# Designing a minibinder against a Gillisia GLPGLI family protein

The target is a GLPGLI family protein from Gillisia, and the sequence used may represent one domain of it.

Target sequence: MKTYKYFLLFLIMISFSGYAQNKNIAHKPLIINILIDAEKNVYIEEYKTSNEKVIPSIQKIVNNTPSNKHEGVIYRIFADGSLQHGVIMDVDQLLLEAYQPIKTKTEKYLLDLKENDLDGPDWTKKLNKLDLKASRIN

Starting binder, 90 residues: MSKVERIVEYLAENPEAREYLLEEYGVVVLSPKILRRYLRKIARFILGVLEDPDSDQAIVDFYGGGNPERYARAKERILPVFERIGEALR

This is the structural model for those sequences.
């Protein structure tokens, strides 16, 4: 009988955890697209963004997104294939400093921006034309 | 064939190892030409780590001169894979 009250306390704690999770029905991540060109210019969505402005720009996007519509974040970095890896990683580090919920993922797509029609101001509209699984060799 | 090119050919012929490294870096490469260039960068990194594991020079070369201490955790996660590749090439 002594373990019965500890078992009840454990069940109560499980119930509170389940109750707190009811509000996370929308399970799609927030997707933020970033482009890094061959000259190391950074674009967060439509906006050219200096390295000093990356954190406040991400925080503005997150703050303007209804929190009950998304769970976690996916950063999609479209980077020119000529870049050294550290350039991409330094941008990724700034993104993570700005916003890193428990479910955070960074996807780095290495490509030729001109060949994929991503070197213009409308690059975000061209992303739907990419085969993002083409990196598997076949 | 150079040691670097032997590692590149190993990764080209061994998709499990290649996909593990690409996933570890979170990298998706969208053309075969760029993939081989990137694998060559990784191969130089692998070789540099295996030939001189006490030096930070391979980290500096791969990341472009950033702070090596920020990347040391990433190196620790992938070192067992690098050692497996080294054993496979003997």
């Amino acid at each position: 009988m002594k373990t019965y009250k500890y078992f009840l306390l454990f069940l109560i704690m499980i119930s509170f955890s389940g109750y707190a999770q009811n509000k996370n029905i929308a399970h799609k991540p927030l997707i933020i697209n970033i482009l890094i060109d061959a000259e190391k210019n950074v674009y967060i969505e439509e906006y050219k963004t200096s390295n000093e402005k990356v954190i406040p720009s991400i925080q503005k996007i997150v703050n303007n997104t209804p929190s009950n519509k998304h769970e976690g974040v996916i950063y999609r970095i479209f980077a020119d294939g000529s870049l050294q890896h550290g350039v991409i990683m330094d941008v990724d580090q700034l993104l993570l400093e700005a916003y890193q919920p428990i479910k955070t993922k960074t996807e780095k797509y290495l490509l030729d921006l001109k060949e994929n029609d991503l070197d213009g101001p409308d690059w975000t509209k061209k992303l739907n034309k990419l085969d993002l699984k083409a990196s598997r060799i076949n | 064939m150079s040691k670097v090119e032997r590692i590149v050919e190993y990764l080209a012929e061994n998709p499990e190892a290649r996909e593990y490294l690409l996933e570890e870096y979170g990298v998706v490469v969208l053309s075969p030409k760029i993939l081989r260039r990137y694998l060559r960068k990784i191969a130089r990194f692998i070789l540099g780590v295996l030939e001189d594991p006490d030096s930070d020079q391979a980290i500096v070369d791969f990341y472009g001169g950033g702070n090596p201490e920020r990347y040391a955790r990433a190196k620790e996660r992938i070192l067992p894979v690098f050692e497996r590749i080294g054993e496979a090439l003997r």

The site combines a target strand at K108–L111, a loop and helix around H85, and a C-terminal loop ending at I137. The starting binder lays its loop between helices 2 and 3 along the strand, with helices reaching to either side. All structures and binding effects here are computed from modelled interfaces, and none is measured.

Each variant is compared with the baseline, the best design so far. Below, target residues are labelled as such, and all others belong to the binder.

1. For the G26S variant, the predicted strength of binding stays about the same. In the binder's loop, G26 makes a backbone hydrogen bond with target K108, which serine only grazes. The pose shifts and V28 gains packing against target A134, which may offset the loss. The starting design remains the baseline.

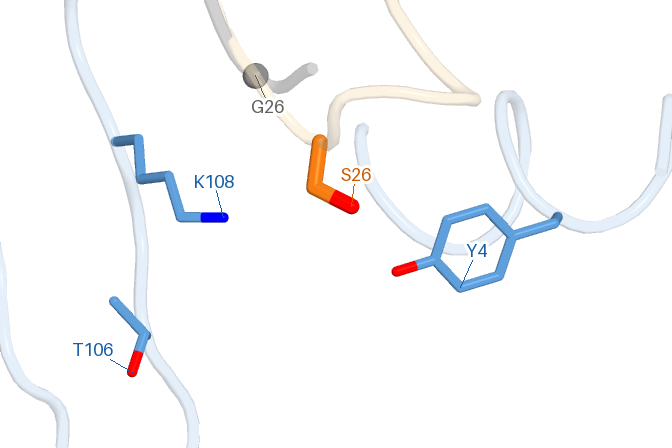
G26S beside target Y4, T106 and K108, with the old side chain gray, the new one orange and target residues blue. Each close-up shows one of several predicted models, with close polar atoms joined by dashes; the description keeps to bonds found in a majority of the models.

2. With D61Y, the complex is predicted to form about as readily. Aspartate and tyrosine at this helix 4 position both merely brush target Q84. Trading a charge for a ring probably matters little with so slight a contact, and D61 stays.

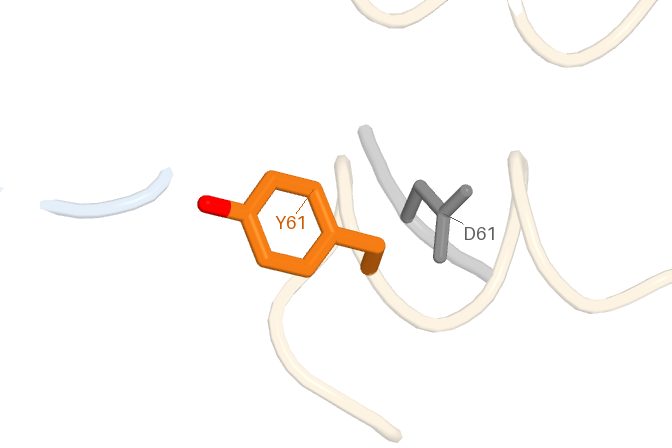
D61Y, with no target residue close enough to be drawn.

3. Introduced into the binder, Y63T gives a predicted affinity that is compromised. Y63, on helix 4, lies against target H85, G86 and M89 and forms a backbone hydrogen bond with that glycine. The variant has no reliable pose to inspect, but short, branched threonine probably cannot cover the surface that the ring does. Y63 is kept.

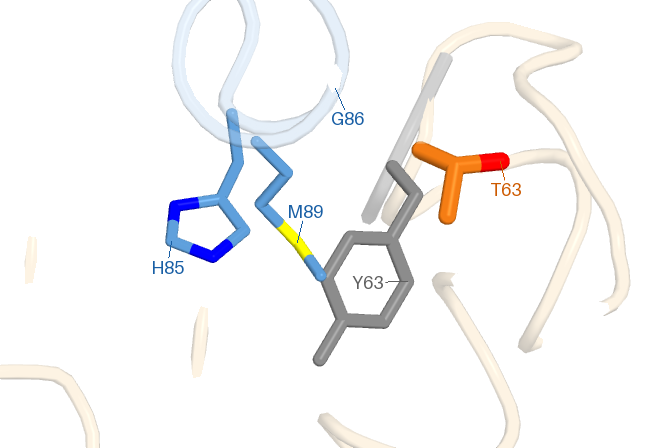
Y63T with target H85, G86 and M89.

4. E19Y seems to diminish affinity in the model. E19, on helix 2, forms a salt bridge with target R136, which neutral tyrosine cannot reproduce. Losing that charge pair is a plausible cause, although the variant cannot be placed with confidence. The glutamate stays.

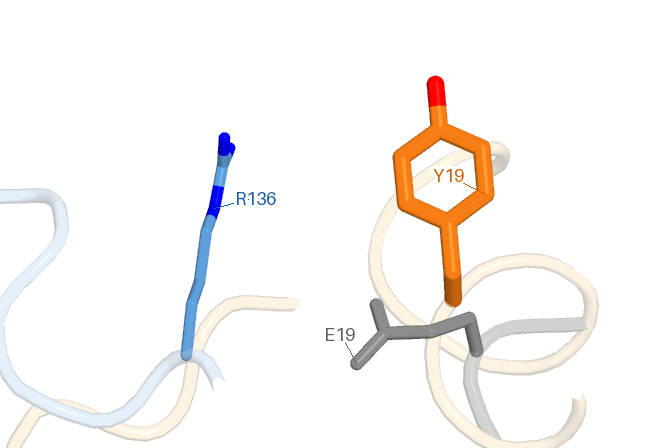
E19Y with target R136.

5. V29T is predicted to leave the stability of the complex essentially unchanged. This loop valine lightly touches target L110, A134 and S135, and threonine is just as loosely engaged with target K108, L110, S135 and R136. The side chains are alike in shape and the new hydroxyl finds no steady partner, so the tie is reasonable. The baseline stands.

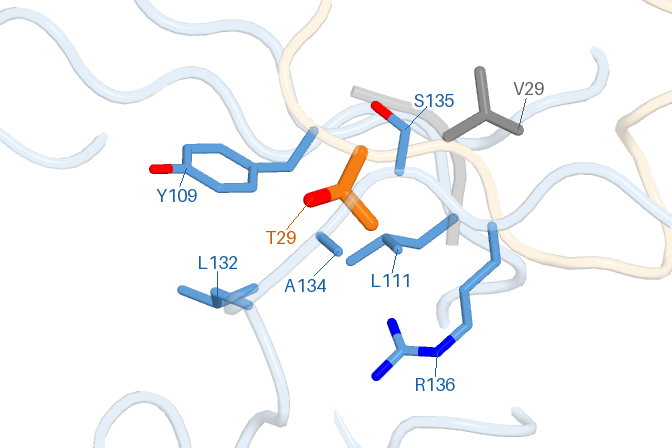
V29T among target Y109, L111, L132, A134, S135 and R136.

6. For the F62V variant, the predicted strength of binding shrinks sharply. F62, on helix 4, rests against target H85, and with valine no dependable pose emerges. A broad aromatic face suits a histidine ring, and valine likely falls short of it, though disturbed packing within the binder could also contribute. F62 is retained.

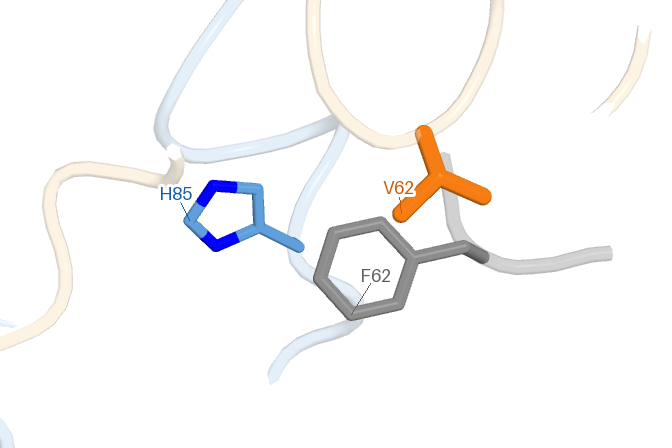
F62V overlaid on the baseline's pose, with target H85.

7. With G26W, the modelled complex forms about as readily. Like serine, tryptophan gives up the backbone hydrogen bond to target K108 and keeps only a glancing contact. Since small and bulky replacements both tie with glycine, neither that bond nor side-chain size seems decisive here. G26 remains.

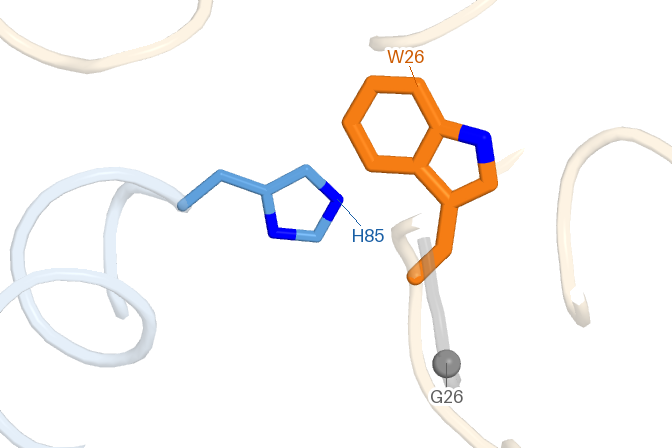
G26W with target H85.

8. V29A gives a predicted affinity that is roughly conserved. Where valine makes only light contacts, alanine packs against target Y109 and bonds to the backbone of target L110. Backbone bonding to that leucine passes from V28 and L30 to A29 and S31, as though the loop slides along the strand by a residue. The exchange brings no clear gain and is not carried forward.

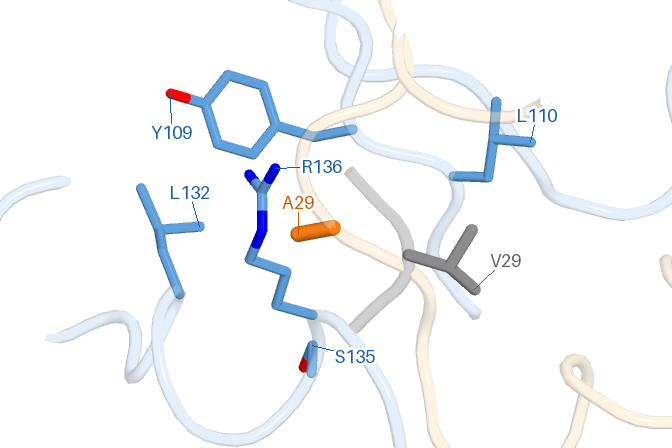
V29A among target Y109, L110, L132, S135 and R136.

9. I34M seems to enhance affinity in the model. On helix 3, isoleucine and methionine contact the same target residues, G81, L111 and D112. Elsewhere, A12 gains packing against target I137, and F62 a backbone hydrogen bond with target H85. The flexible, unbranched methionine may let the binder settle more closely, though its own contacts do not explain the gain. This variant becomes the baseline.

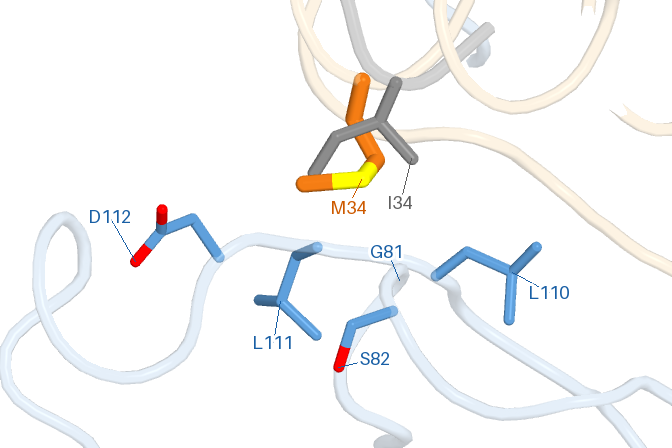
I34M with target G81, S82, L110, L111 and D112.

10. R37H is predicted to leave the complex about as stable as before. On helix 3, arginine skims target S82 and histidine skims target G81, so neither appears to contribute much. R70 loses its hydrogen bond to target Q93 without evident cost. The baseline remains I34M.

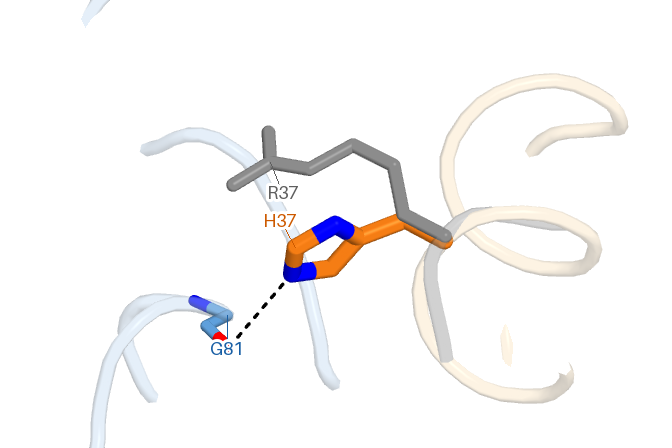
R37H with target G81.

11. For the L30E variant, the predicted strength of binding falls steeply. L30, in the loop, nestles against target Y109, L111 and L132, while its backbone bonds to target L110 and S135. The variant yields no trustworthy pose. Glutamate would probably have to shed water to enter this hydrophobic patch, with no positive charge there to repay the cost. Leucine stays.

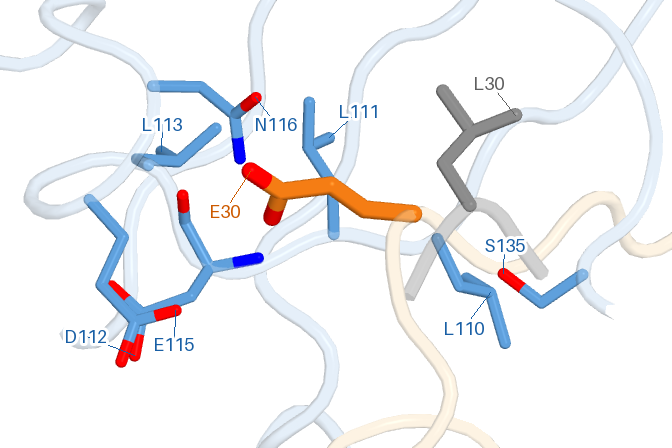
L30E overlaid on the baseline's pose, with target L110, L111, D112, E115 and S135.

12. With A12P, the complex is predicted to form about as readily. A12, on helix 1, touches target I137, whereas proline has no lasting target contact. Packing also lapses between V29 and target L110, and between Y71 and target M89. These contacts appear dispensable, but the substitution offers no advantage and is left behind.

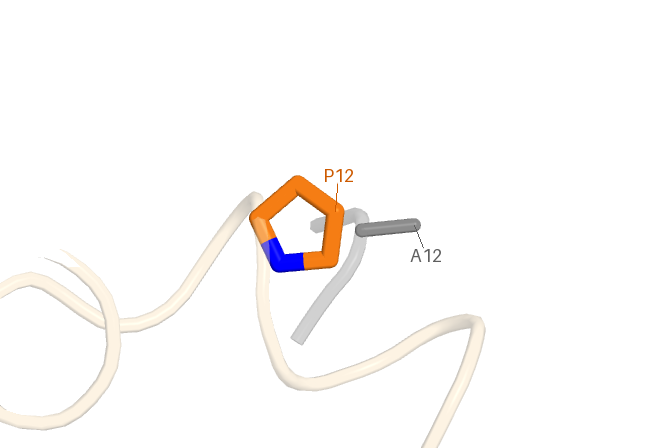
A12P, with no target residue near enough to be drawn.

13. V29P gives a predicted affinity that is improved. In the current baseline, V29 packs against target L110 and bonds through its backbone to target S135. Proline keeps the backbone link but drops the packing. R37 gains contact with target S82, while M34 loses target G81 and D112, and R70 loses its bond to target Q93. These contacts hardly explain a gain. Proline may instead hold the loop in a suitable shape, a restraint that threonine and alanine would not supply. The baseline is now V29P+I34M.

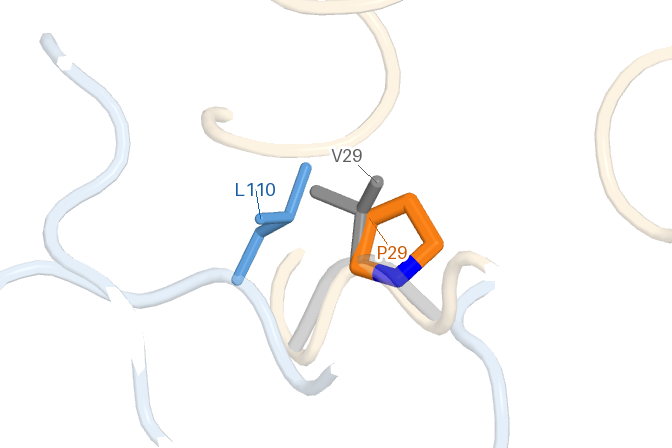
V29P with target L110.

14. V28P seems to diminish affinity greatly in the model. This loop valine pairs its backbone with target K108 and L110, and its side chain lies against target Y109 and A134. No convincing pose is found with proline, which lacks an amide hydrogen and fits poorly into paired strands. The ring that suits position 29 thus probably breaks the pairing at 28. V28 is kept.

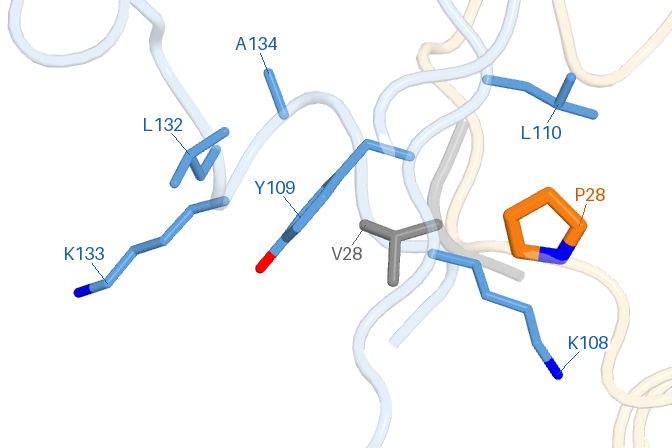
V28P with target K108, Y109, L110, L132, K133 and A134.

15. Y25L is predicted to stabilize the complex. Both residues pack against target H85 from helix 2, but the backbone hydrogen bond switches from target K108 to that histidine. L30 regains a backbone bond to target S135 and M34 recovers target G81 and D112, while Y63 loses packing on target G86. The smaller leucine may fit more comfortably and let its neighbours seat better. The baseline becomes Y25L+V29P+I34M.

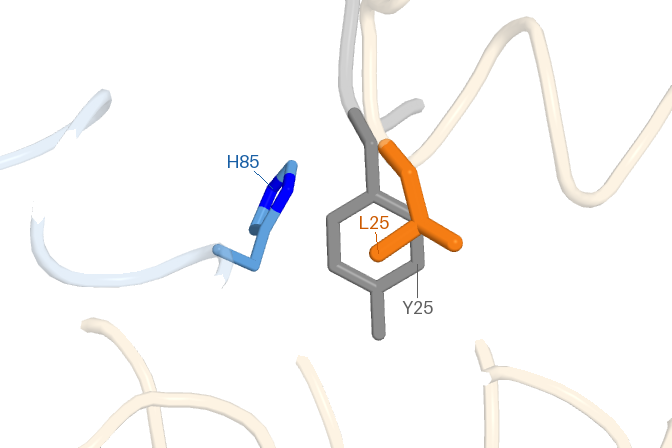
Y25L with target H85.

16. For the V28A variant, the predicted strength of binding shrinks. Alanine preserves the backbone pairing with target K108 and L110 and the contact with target Y109, but no longer reaches target A134. L30 loses its bond to target S135 and R70 its packing on target M89, and new contacts from Y63 and Y71 do not make up the difference. Valine's bulk and preference for strand geometry therefore seem to matter alongside its backbone, and it stays.

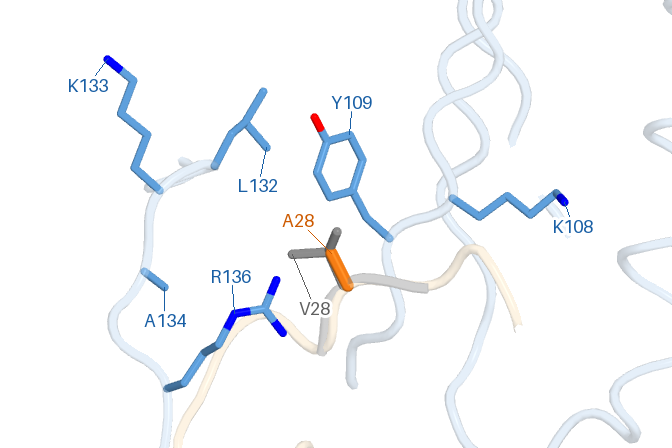
V28A with target K108, Y109, L132, K133, A134 and R136.

17. With V27E, the modelled complex forms about as readily. Glutamate keeps this loop valine's packing against target K108 and L110, and adds packing and a hydrogen bond with target H85. However, L25 and Y38 lose their bonds to that histidine, and A12 loses target I137. The new bond appears to displace existing ones, and the baseline is unchanged.

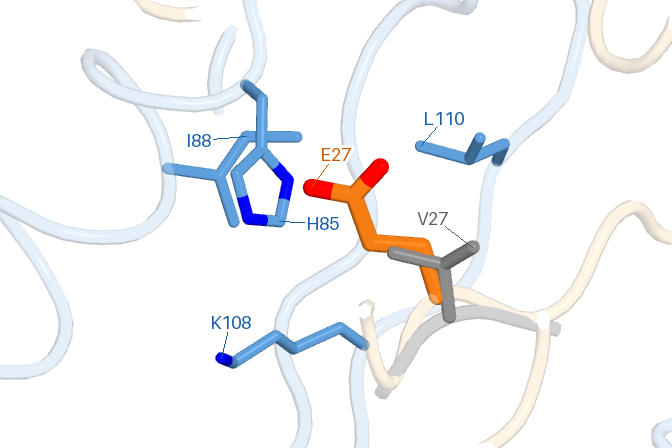
V27E with target H85, I88, K108 and L110.

The best design is Y25L+V29P+I34M. It is predicted to bind far better than the starting design, and its interface is modelled with confidence.

Final sequence: MSKVERIVEYLAENPEAREYLLEELGVVPLSPKMLRRYLRKIARFILGVLEDPDSDQAIVDFYGGGNPERYARAKERILPVFERIGEALR

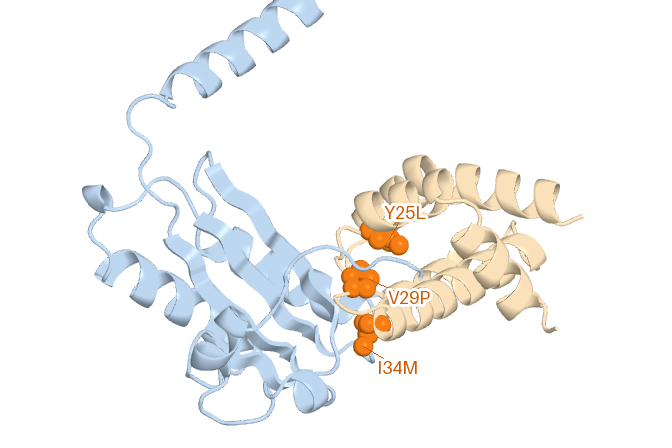
The final complex, with the target pale blue, the binder pale orange and the side chains that differ from the start as orange spheres.

Against this target, the predictions favor a binder loop that pairs with the target's K108–L110 strand. Position 28 does best with valine, which offers both a free backbone amide and enough hydrophobic bulk. Position 30 suits leucine, set against target Y109, L111 and L132. Between them, proline is favored at 29, and nearby on helix 3 methionine outperforms isoleucine at 34.

Around target H85 and M89, the predictions favor aromatic rings at 62 and 63, with leucine preferred to tyrosine at 25. Glutamate is worth keeping at 19, although its salt bridge to target R136 is not among the final design's contacts. Positions 12, 26, 27, 37 and 61 tolerate the substitutions tried without benefiting from them. The changes to avoid, by these predictions, are proline at 28, an acidic side chain at 30 and a small one at 62, followed by alanine at 28, threonine at 63 and tyrosine at 19.